A minibinder against a bacterial DUF2693 domain-containing protein

The starting design is a 69-residue helical minibinder that lays its second and third helices across strands and neighbouring loops of its target, a bacterial DUF2693 domain-containing protein. All structures and binding effects here are computed, not measured.

Target sequence: MISVNELIENLKKGVVIIEFKKIDTGEIRSMPSTLNPELVPSSSRILNISSASDTIMVWSMDKEAWRDIRVSTIIKWSIR

Starting design: SLEELRRIIRRIARYFRRRFAELLRRRPEERPLVEMYIEAIEGYIDNPEDFLEEGLSVVRKLRRILRAN

On binder helix 2, M36, Y37 and A40 cover a hydrophobic patch formed by target I46, M57 and W66. Helix 3 is more polar: binder D50, E54 and K61 form salt bridges with target K22, R67 and D68, respectively. Each mutant is made from the best design so far, which I call the template.

E39D shortens a helix 2 glutamate that hydrogen-bonds to target S44. If I had to sum up the prediction in a word, it'd be neutral. D39 finds no lasting partner, so that hydrogen bond probably contributes little. The template keeps E39.

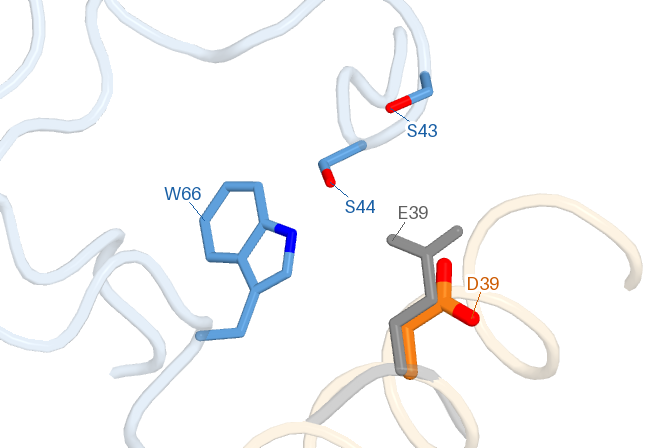
E39D beside target S43, S44 and W66, with the old side chain gray, the new one orange and target residues blue. Here and below, any dashes link polar atoms that lie close in one sampled model; the description keeps to bonds found in a majority of the models.

E53R+E54N replaces two helix 3 glutamates: E53 rests on target I23, near the like-charged D24, and E54 pairs with target R67. Where these mutations are made, predicted affinity falls steeply, and neither is kept. The mutant cannot be placed reliably on the target. I suspect the loss of negative charge facing R67, but the two mutations cannot be separated.

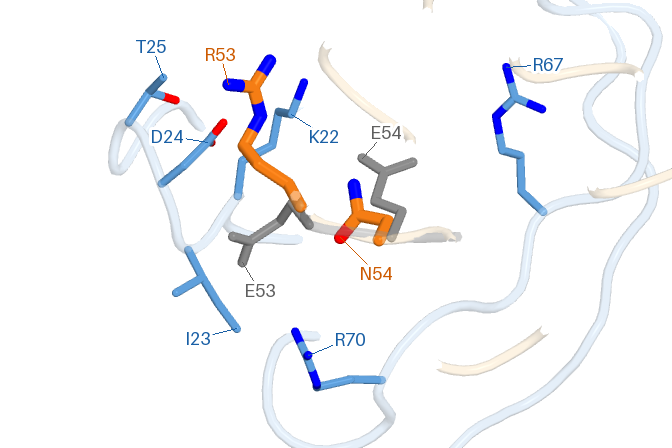
E53R+E54N overlaid on the template's pose, near target K22, I23, D24, R67 and R70.

Y44F+N47D alters a helix 2 tyrosine lying against target R67 and an asparagine in the following loop, which touches target K63 and hydrogen-bonds to R67. With this pair, the modelled association seems to improve, and the mutant becomes the template. F44 still lies against R67, while binder D47 and D50 both form salt bridges with K63 and R67, though some helix 2 contacts go. Better charge pairing is a plausible reason, but neither mutation is tested alone.

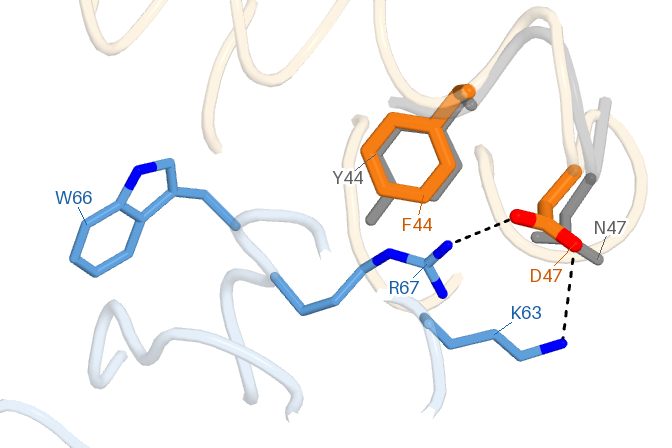
Y44F+N47D with target K63, W66 and R67.

V58K puts lysine in place of a helix 3 valine that sits against target D68. The binder bearing it is predicted to engage the target far less tightly than the template does. One might expect a salt bridge to D68, yet no dependable binding mode emerges. The site may be too confined for a long, charged side chain.

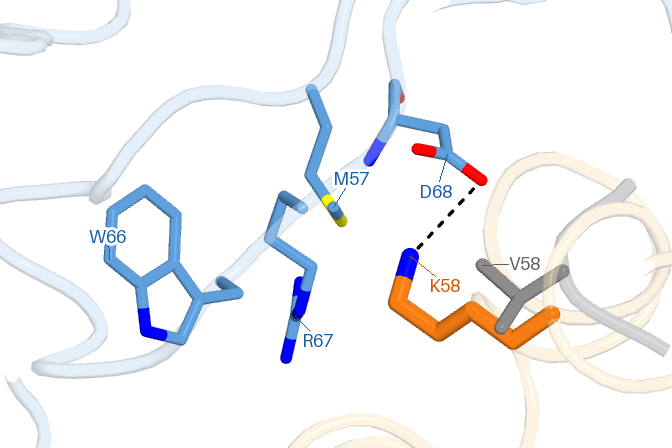
V58K with target M57, W66, R67 and D68.

D47P replaces the loop aspartate that pairs with target K63 and R67. If it goes ahead, the template is expected to be much the better binder. The mutant's placement is uncertain. Proline removes the charge and restricts the backbone, and either could be responsible.

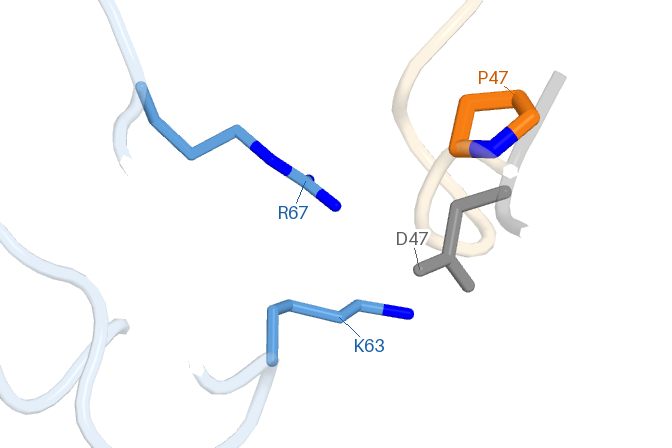
D47P overlaid on the template's pose, beside target K63 and R67.

K61R changes a helix 3 lysine that hydrogen-bonds to target T55 and pairs with D68. In a word, the predicted binding is better, and this becomes the template. R61 keeps those interactions, adds a hydrogen bond to the backbone of target S50, and lies against M57 and D68. Next door, binder R60 gains a salt bridge with target D54. The broad guanidinium group probably serves more partners at once than lysine's amine can.

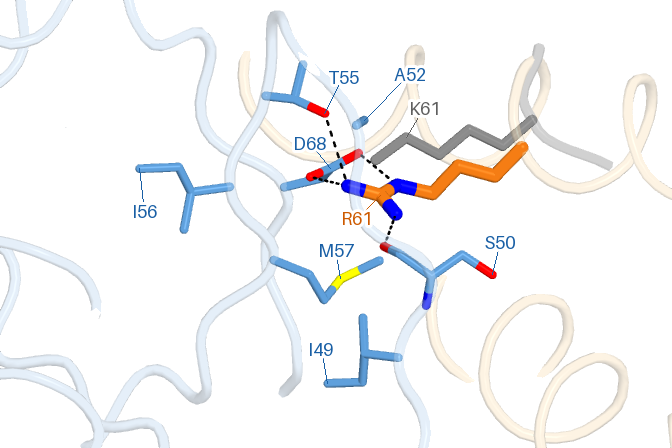
K61R among target S50, T55, M57 and D68.

S57Y+R61K reverses that substitution and enlarges a helix 3 serine that hydrogen-bonds to target D68. Where both are made, computed affinity drops sharply. The binder shifts, with Y57 leaning on target T55 and R70 instead of bonding to D68, and K61 lacking arginine's contacts with target S50 and M57. The bulky ring may displace the helix, though losing arginine probably costs something too.

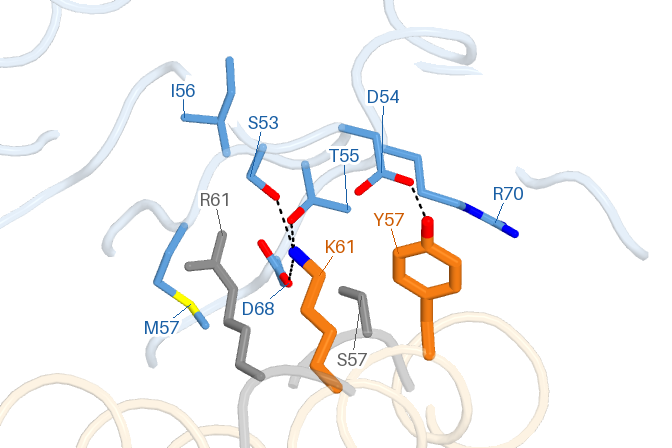
S57Y+R61K with target S53, T55, M57, D68 and R70.

F51D changes a helix 3 phenylalanine that has no persistent contact with the target. With this mutation, the predicted association seems to deteriorate badly, and no trustworthy arrangement of the complex is found. Interface contacts don't explain it. Perhaps the ring supports the binder's own fold.

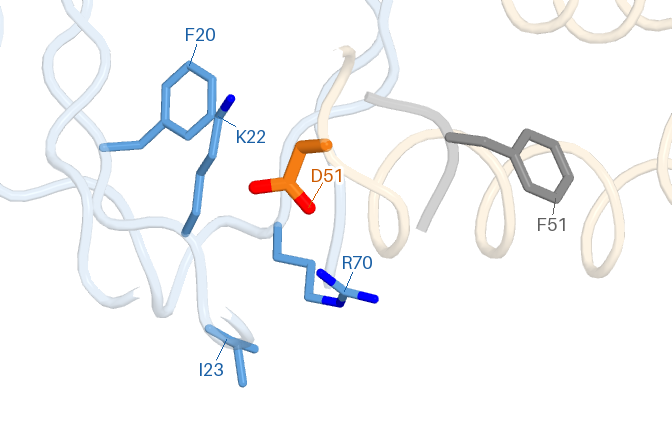
F51D overlaid on the template's pose, with target F20, K22, I23 and R70.

L33D swaps a helix 2 leucine that only grazes the target loop at I46 and N48 through S50. This mutant is modelled as engaging the target less tightly than the template does. D33 hydrogen-bonds to the backbone of target N48, while binder M36 leaves target I49 and W66 for S44. The short aspartate may gain its bond at the expense of hydrophobic packing.

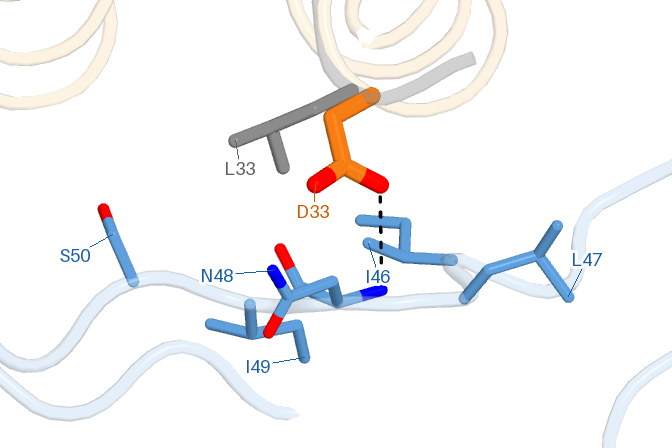
L33D beside the target loop from I46 to S50.

L5K changes a helix 1 leucine with no regular target partner. If it goes ahead, the template is expected to be roughly matched as a binder. K5 makes no lasting contact either, presumably being too far from the interface. The template retains L5.

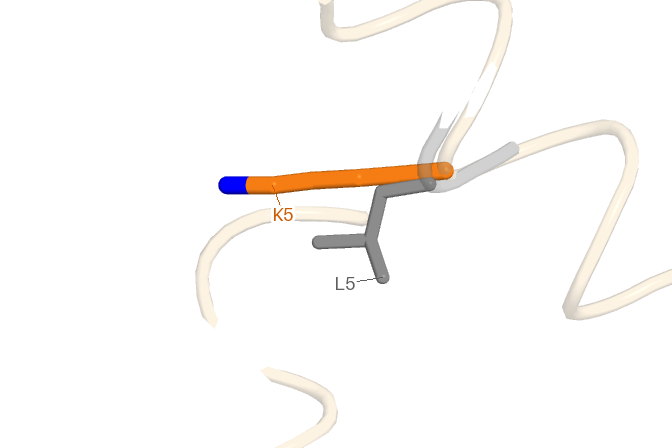
L5K, with no target residue close enough to draw.

L33E puts glutamate in place of the leucine that skims the target's I46 to S50 loop. My one-word summary of the prediction is better, and the mutation joins the template. E33 hydrogen-bonds to both the backbone and side chain of target S50. Since aspartate has the same charge and fares worse, the extra reach is the likely advantage.

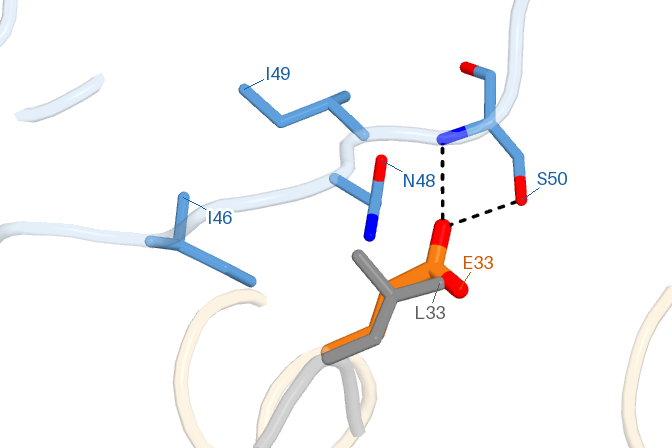
L33E with target I46, N48, I49 and S50.

G55S adds a side chain to a helix 3 glycine that just brushes target D68. Where it is made, predicted affinity falls a long way. S55 still hardly meets D68, but the binder moves, separating its E33 from target S50 and its M36 from target I49. There may be too little room here even for serine.

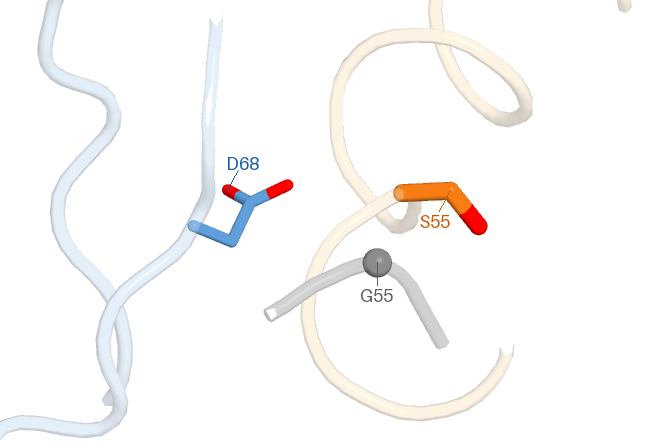
G55S beside target D68.

R61L replaces the arginine that contacts target S50, T55, M57 and D68. With leucine there, the computed association seems to weaken greatly, and the binder has no well-defined position. Leucine's side chain offers neither charge nor hydrogen bonds, which probably leaves this largely polar site unsatisfied.

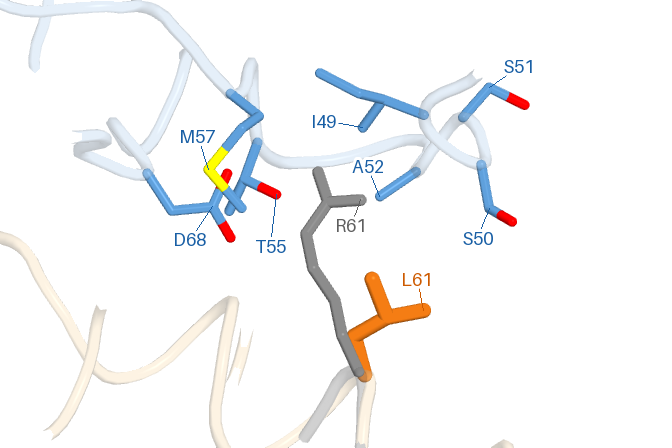
R61L overlaid on the template's pose, among target S50, T55, M57 and D68.

Y37F+V58H takes the hydroxyl off the helix 2 tyrosine resting on target M57 and enlarges the valine against target D68. The binder bearing both is predicted to hold the target far less tightly than the template does. Its placement is too uncertain to read contacts from. Crowding at position 58 would fit with V58K, but Y37F cannot be ruled out.

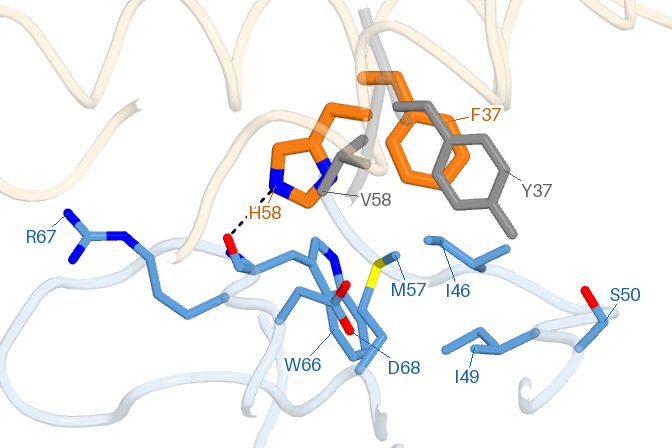
Y37F+V58H with target I46, I49, M57, W66 and D68.

E22R+R61K reverses the charge of a helix 1 residue without stable target contacts and again substitutes lysine for the arginine spanning target S50 and D68. If these go ahead, the template is predicted to remain the better binder by far. K61 holds on to target T55 and D68, but binder E33 loses target S50 and binder R60 loses target D54. Given the result for K61R alone, I suspect the lysine, although E22R may contribute.

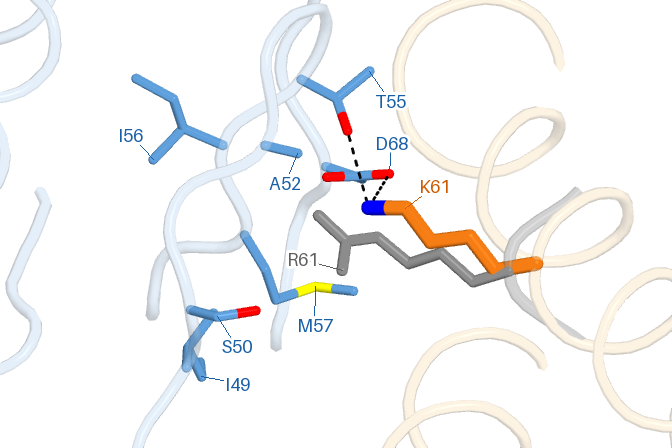
R61K with target S50, T55, M57 and D68.

E33S shortens the glutamate that hydrogen-bonds to target S50. Put in a word, the computed outcome is worse, so E33 stays. S33 only grazes target N48 and is apparently too short to reach S50.

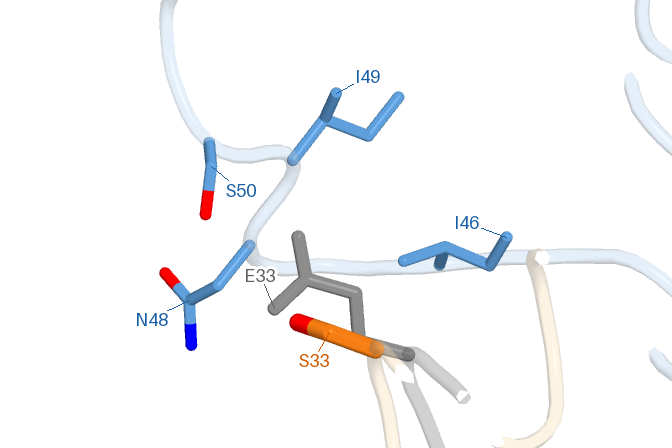
E33S with target I46, N48, I49 and S50.

The best design overall carries L33E+Y44F+N47D+K61R. It is predicted to bind far better than the starting design, and its interface is modelled with confidence.

Final design: SLEELRRIIRRIARYFRRRFAELLRRRPEERPEVEMYIEAIEGFIDDPEDFLEEGLSVVRRLRRILRAN

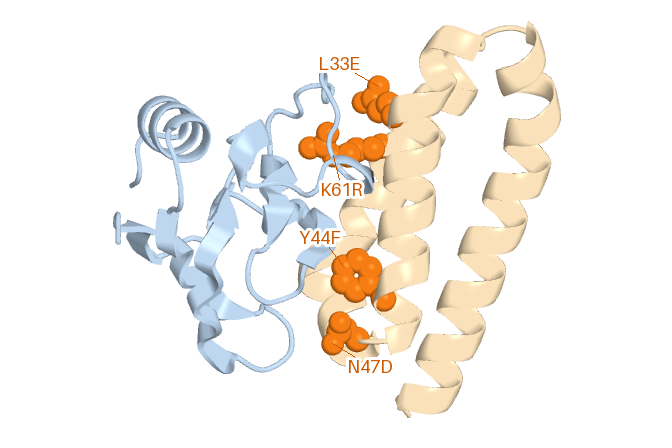
The final complex, with the target pale blue, the binder pale orange and the side chains changed from the start as orange spheres.

Against this target, the predictions favor acidic side chains facing its basic patch: binder D47 and D50 against target K63 and R67, E53 against target R70, and E54 against target R29 and R67. Binder E54 also makes a backbone-to-backbone hydrogen bond with target D68. Around that aspartate, the favored binder residues are small at G55, S57 and V58, with arginine at 61 and the neighbouring R60 paired with target D54. On helix 2, M36 and Y37 cover the target's hydrophobic patch, F44 lies against target R67, and position 33 does best with glutamate, which is long enough to hydrogen-bond to target S50.

The predictions argue against larger side chains at binder positions 55 and 58, and possibly 57, short polar ones at 33, lysine or leucine at 61, proline at 47, and removing the acids at 53 and 54 together. They also favor keeping F51, even though it has no lasting contact with the target.